# Fitting a minibinder to an archaeal PRC-barrel

An aspartate, set in a loop between a threonine and a glycine, is the landmark of this site on a PRC-barrel domain-containing protein from a Thermoproteota archaeon. A 93-residue minibinder meets that loop and the nearby strands with helices 1 and 4. All structures and binding effects here are computed, so experiments could tell a different story.

Target sequence: MARRVSELYDLEVYTTDGKFIGTVDDIVFDDAGGRLAAIVVALDEKGRERRTIPYSAIRACADIILVSV

Starting binder, the initial running best: SEKEALKRELARALLRTLSALKEGKISPSEAAARAEEIIAEAKKGEGFDEVIRALEELAELLKKLASSGGLSRKERYEKASEKFFDVLMKILQ

Predicted complex (target, then binder):
């Protein structure tokens, strides 16, 4: 189902084994293909450390995001 | 909505329990007790019957793992983690 990109910002991201990674800070859009390519996850509160996780690693995207990394 | 908020709270509680079990901060017996607490919270909402049944299966598995002689902490975690993930998927669907 389609969602507004704005709904993804600040969602908590966890691994499938329960480890908290951080919160969604940015989205990588593939403008050639017109699709979501990745999420960018802030690893600390101030966003000094960030991790880009490809869309293919997302296992669930609801009010919490689960990733296999 | 109130249902989505409850789903998020249940998922967070379950994820914290899984992480604590992996890190050895709680035993499988303590994890089962936390699963029972999550069941009680799920019963306050509507539409969580499938989640509750899955949580009951998880609690039962954790109790069995608590009484298992011969399994290491890693082995207990590995057997439990698959069921934790199954429950998480039911909560988040």
């Amino acid at each position: 189902m389609a969602r507004r990109v704005s709904e993804l910002y600040d969602l908590e991201v966890y691994t499938t084994d329960g480890k908290f990674i951080g919160t969604v800070d940015d989205i990588v859009f593939d403008d050639a293909g017109g699709r979501l390519a990745a999420i960018v996850v802030a690893l600390d509160e101030k966003g000094r450390e960030r991790r880009t996780i490809p869309y293919s690693a997302i296992r669930a995207c609801a009010d919490i995001i689960l990733v296999s990394v | 909505s109130e249902k989505e908020a409850l789903k998020r709270e249940l998922a967070r509680a379950l994820l914290r329990t899984l992480s604590a079990l992996k890190e050895g901060k709680i035993s499988p017996s303590e994890a089962a007790a936390r699963a029972e607490e999550i069941i009680a919270e799920a019963k306050k909402g509507e539409g969580f019957d499938e989640v509750i049944r899955a949580l009951e299966e998880l609690a039962e598995l954790l109790k069995k793992l608590a009484s298992s002689g011969g399994l290491s902490r890693k082995e207990r975690y590995e057997k439990a983690s698959e069921k934790f993930f199954d429950v998480l998927m039911k909560i988040l669907q």

## The nonpolar contacts

What does Leu92Met do in binder helix 4?

Prediction: Modelled binding is essentially unchanged, and the edit is not kept. Leucine rests against target Ala62 and Leu66, while the longer, flexible methionine also reaches Ala60 and Ile64. Touching more residues does not necessarily help.

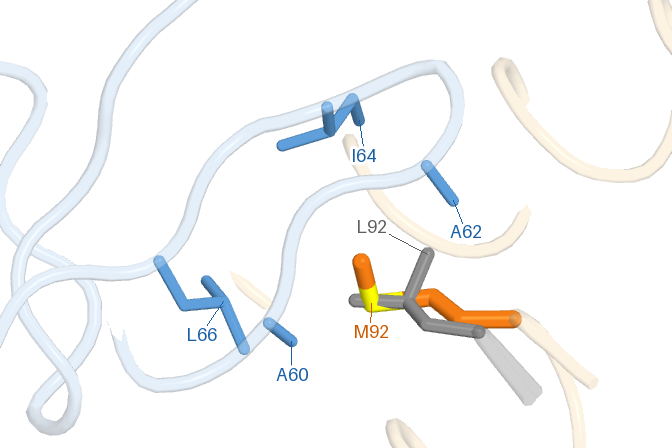
Leu92Met beside target Ala60, Ala62, Ile64 and Leu66, with the old side chain gray, the new one orange and the target blue. Throughout, dashed lines are the polar contacts of just the one model drawn; the text follows the consensus of the predictions, so the two can differ.

How does Tyr77Phe/Met89Phe, also in helix 4, fare?

Prediction: A large predicted loss, with no reliable placement on the target. Binder Tyr77 grazes target Asp17, and binder Met89 covers target Ala60. The mutant drops a hydroxyl near the acid and swaps a pliable chain for a rigid ring. Either could be responsible.

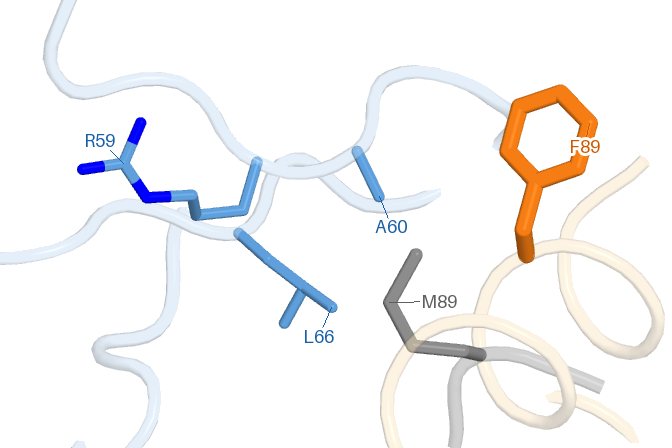
Met89Phe beside target Arg59, Ala60 and Leu66.

What follows from Leu18Met/Leu88Phe, in helices 1 and 4?

Prediction: The modelled interaction gets much weaker. Binder Leu18 lies against target Asp17, while binder Leu88 just reaches target Leu66. The replacements may fit poorly, but the mutant's position is uncertain and their effects cannot be separated.

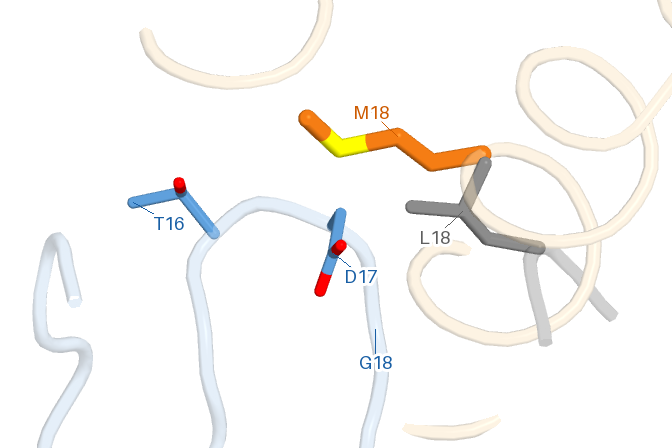
Leu18Met beside target Thr16, Asp17 and Gly18.

## Helix 1 along the target's Tyr14 strand and Asp17 loop

Does Leu15Ile make a difference?

Prediction: It is predicted to weaken binding greatly, leaving no dependable bound arrangement. Binder Leu15 nestles among target Tyr14, Gly18 and Leu66. Isoleucine is similarly greasy but branches closer to the backbone, which suggests that this patch is sensitive to shape.

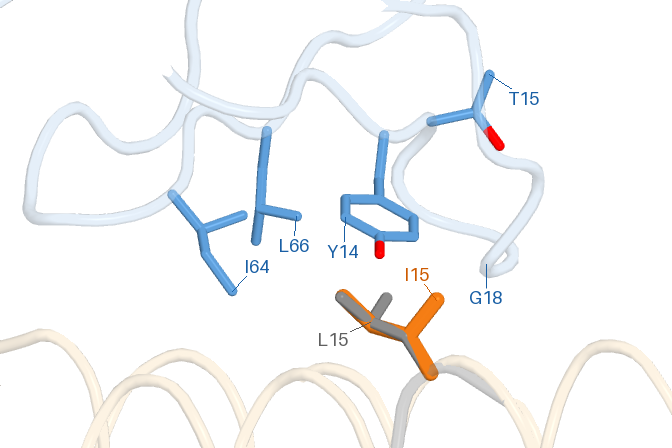
Leu15Ile, overlaid on the earlier pose, near target Tyr14, Gly18 and Leu66.

What is the effect of Ser19Arg?

Prediction: Computed binding stays about level, so serine remains. Both side chains touch target Gly18. Arginine adds a salt bridge to target Asp17 but also presses against the target's positive Lys19, so attraction and repulsion may cancel.

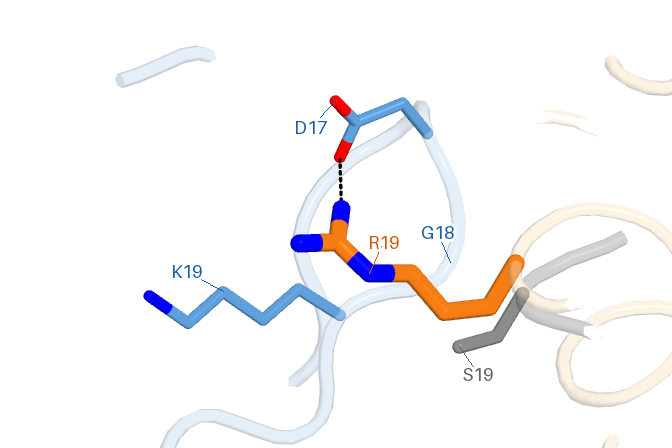
Ser19Arg beside target Asp17, Gly18 and Lys19.

How does Leu15Tyr/Lys22Ile compare with the running best?

Prediction: The pair brings a large predicted loss and cannot be placed with confidence. Tyrosine may crowd leucine's space by target Tyr14, Gly18 and Leu66. Meanwhile, nonpolar isoleucine cannot replace the salt bridge from binder Lys22 to target Asp17.

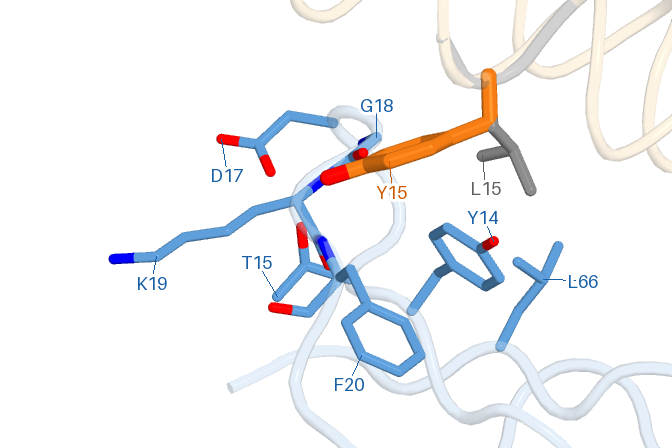
Leu15Tyr, overlaid on the earlier pose, near target Tyr14, Gly18 and Leu66.

What happens with Leu18Gln?

Prediction: The modelled interaction gets much stronger, making this mutant the running best. Leucine only leans on target Asp17. Glutamine keeps that contact and hydrogen-bonds to the backbone of target Thr16, while binder Tyr77 now settles against Asp17 and hydrogen-bonds to it. An amide appears to suit this polar loop better than a hydrocarbon does.

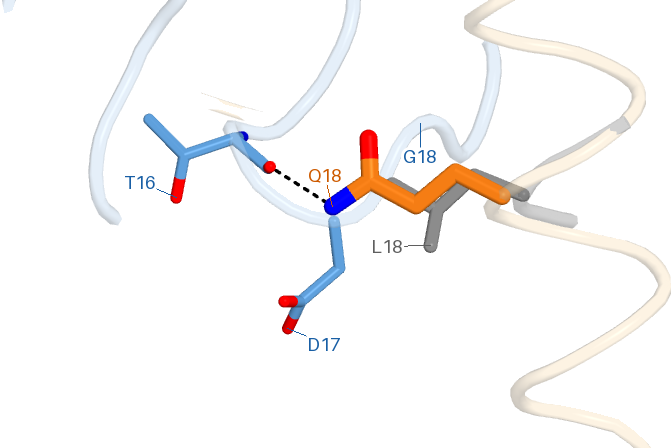
Leu18Gln beside target Thr16, Asp17 and Gly18.

With Gln18 carried forward, what does Leu15Arg do?

Prediction: Binding is predicted to weaken sharply, and the bound geometry is unresolved. Arginine brings a long, charged chain to leucine's place among target Tyr14, Gly18 and Leu66, where burying a charge is probably costly.

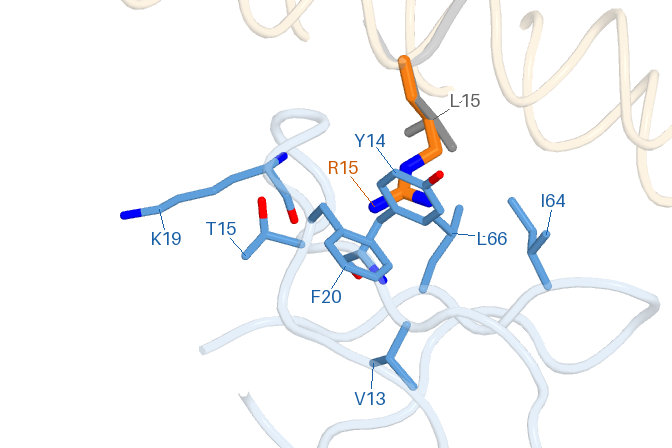
Leu15Arg, overlaid on the earlier pose, near target Tyr14, Lys19 and Leu66.

And what about Leu15Ala?

Prediction: Another large predicted loss, without a trustworthy pose. A methyl group probably cannot span target Tyr14, Gly18 and Leu66 as leucine does. Taken together, the replacements suggest that size, shape and nonpolar character all matter here.

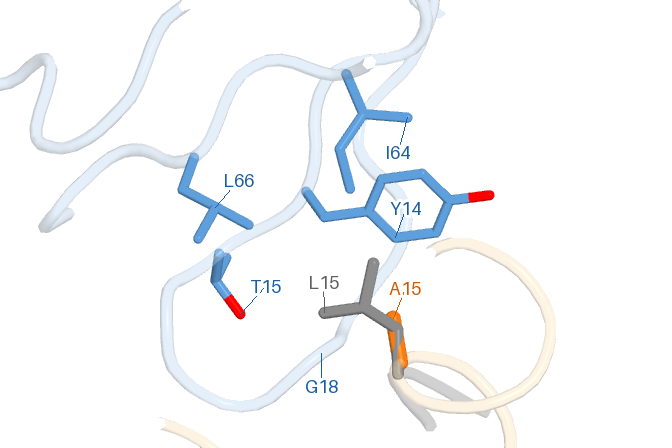
Leu15Ala beside target Tyr14, Gly18 and Leu66.

Where does Gln18Tyr/Lys22Ala leave the design?

Prediction: The modelled interaction gets far weaker, and its geometry is uncertain. The edits remove both the amide that bonds to target Thr16 and the charge that pairs with target Asp17. That plausibly loosens the hold on the loop, though each edit's share is unknown.

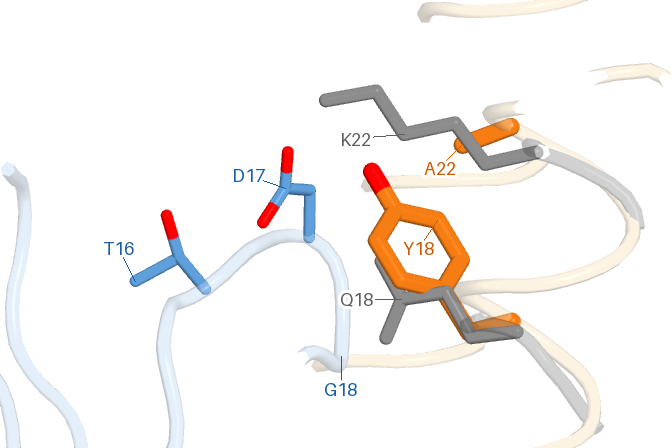
Gln18Tyr/Lys22Ala beside target Thr16, Asp17 and Gly18.

## The target surface from Arg59 to Leu66

What comes of Glu4Arg/Phe85Trp, in helices 1 and 4?

Prediction: A predicted gain, and both edits join the running best. Binder Glu4 sits near the like-charged target Asp63, whereas arginine forms a salt bridge with it. Tryptophan retains phenylalanine's contacts with target Thr16 and Arg59, and its larger ring also reaches Leu66. Binder Ser19 gains a backbone-to-backbone hydrogen bond with target Asp17. Charge matching, broader packing or both could explain the result.

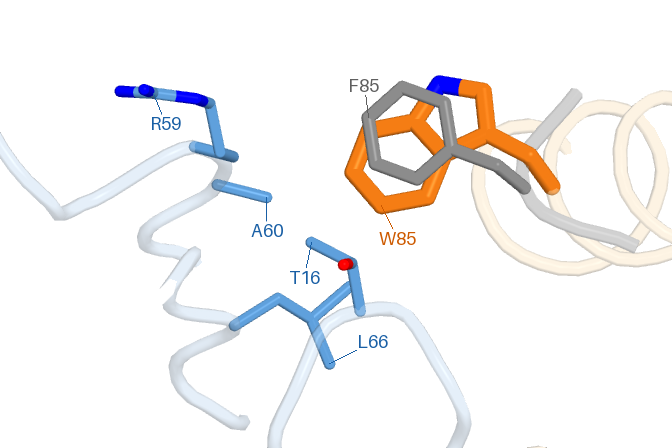
Phe85Trp beside target Thr16, Arg59, Ala60 and Leu66.

How does Leu92Met behave on this background?

Prediction: Modelled binding again holds steady, and leucine stays. Here leucine touches target Ile64, and methionine adds Ala62 and Leu66, while the backbone bond from binder Ser19 disappears. Either nonpolar chain seems adequate.

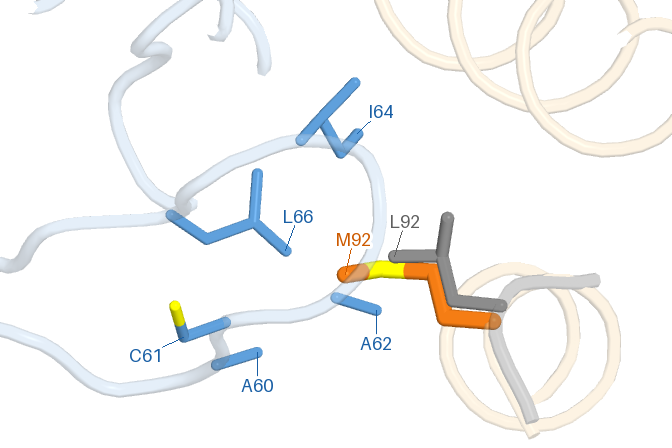
Leu92Met beside target Ala62, Ile64 and Leu66.

What does Arg4Glu/Leu15Glu do in helix 1?

Prediction: It is predicted to weaken binding severely, with no clear way of docking. The first edit trades the salt bridge to target Asp63 for a like charge. The second puts an acid where leucine meets target Tyr14, Gly18 and Leu66. Earlier designs dock with Glu4, so Leu15Glu is the likelier cause, although it is not tested alone.

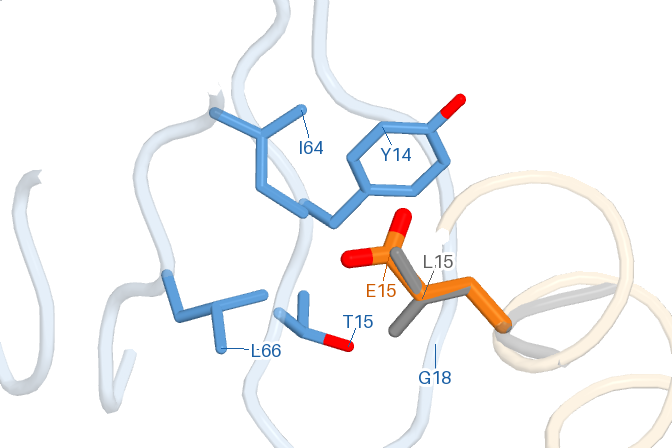
Leu15Glu, overlaid on the earlier pose, near target Tyr14, Gly18 and Leu66.

## Around the target's Glu12 and Asp17

How does the binder respond to Arg12Gln in helix 1?

Prediction: With a large predicted loss and no convincing placement. Binder Arg12 forms a salt bridge with target Glu12. Glutamine is shorter and neutral, so polarity alone apparently cannot stand in for that charge pair.

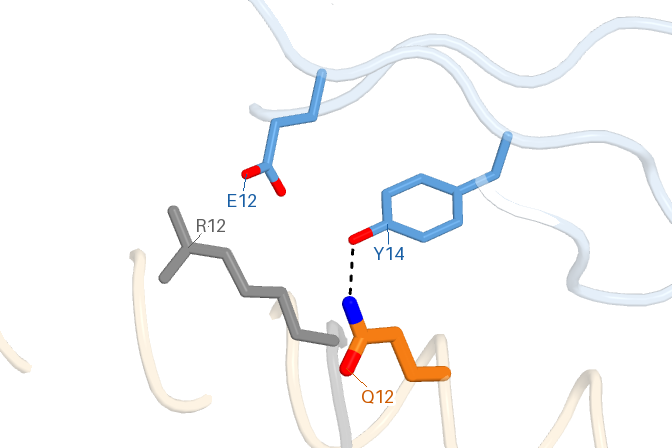
Binder Arg12Gln beside target Glu12 and Tyr14.

Does Ser81Arg in helix 4 change anything?

Prediction: The modelled interaction gets stronger, and this mutant becomes the running best. Serine has no consistent target contact, and arginine only brushes target Asp17. Elsewhere, binder Arg4 now nestles against target Asp63, and binder Ser19 loses its backbone bond. Attraction to the loop's acid may help, but the contacts do not clearly explain the gain.

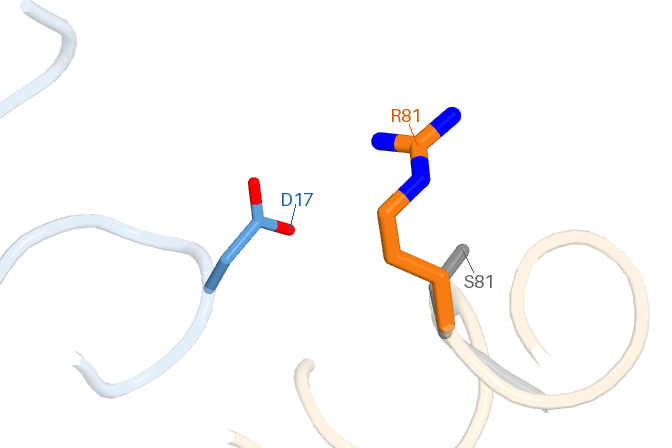
Ser81Arg beside target Asp17.

What results from Arg12Glu/Leu92Phe, in helices 1 and 4?

Prediction: A large predicted loss, with the binder in a different pose. The salt bridge to target Glu12 is gone, and the new glutamate instead touches target Tyr14 and Gly18 and hydrogen-bonds to the Phe20 backbone. Binder Phe92 keeps leucine's contact with target Ile64 and adds Tyr14. Repulsion between the glutamates could drive the shift, but neither edit is isolated.

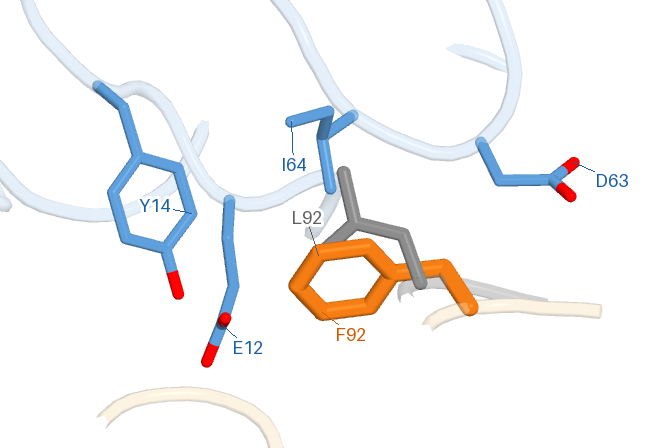
Leu92Phe, with the old binder overlaid on the new pose, near target Glu12, Tyr14, Asp63 and Ile64.

## The whole interface

The best design overall carries Glu4Arg/Leu18Gln/Ser81Arg/Phe85Trp. It shows a large predicted gain over the start, and its interface is modelled with confidence.

Final sequence: SEKRALKRELARALLRTQSALKEGKISPSEAAARAEEIIAEAKKGEGFDEVIRALEELAELLKKLASSGGLSRKERYEKAREKFWDVLMKILQ

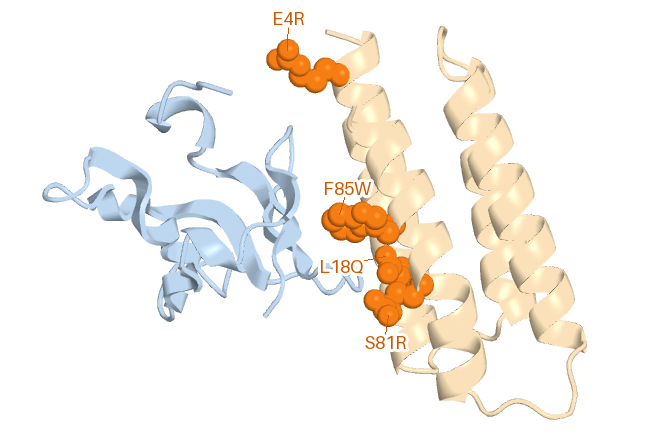
The final complex, with the target pale blue, the binder pale orange and side chains that differ from the start as orange spheres.

The predictions favor leucine at binder position 15, fitted against target Tyr14, Gly18 and Leu66. Helix 4 extends the packing through Trp85, Leu88, Met89 and Leu92, with methionine about as good at 92.

At the target's Thr16 and Asp17, they favor polar partners: binder Gln18 and Tyr77 for hydrogen bonds, and Lys22 for a salt bridge. Arg81 adds a predicted gain of less certain origin. Binder Arg12 should face target Glu12, and binder Arg4 complements target Asp63, though its predicted benefit is seen only together with Trp85.

They argue against replacing binder Leu15, removing the positive charge at 12, or stripping away the loop's polar partners. New aromatic rings at binder positions 18, 88, 89 and 92 also deserve caution, although each appears only in a double mutant.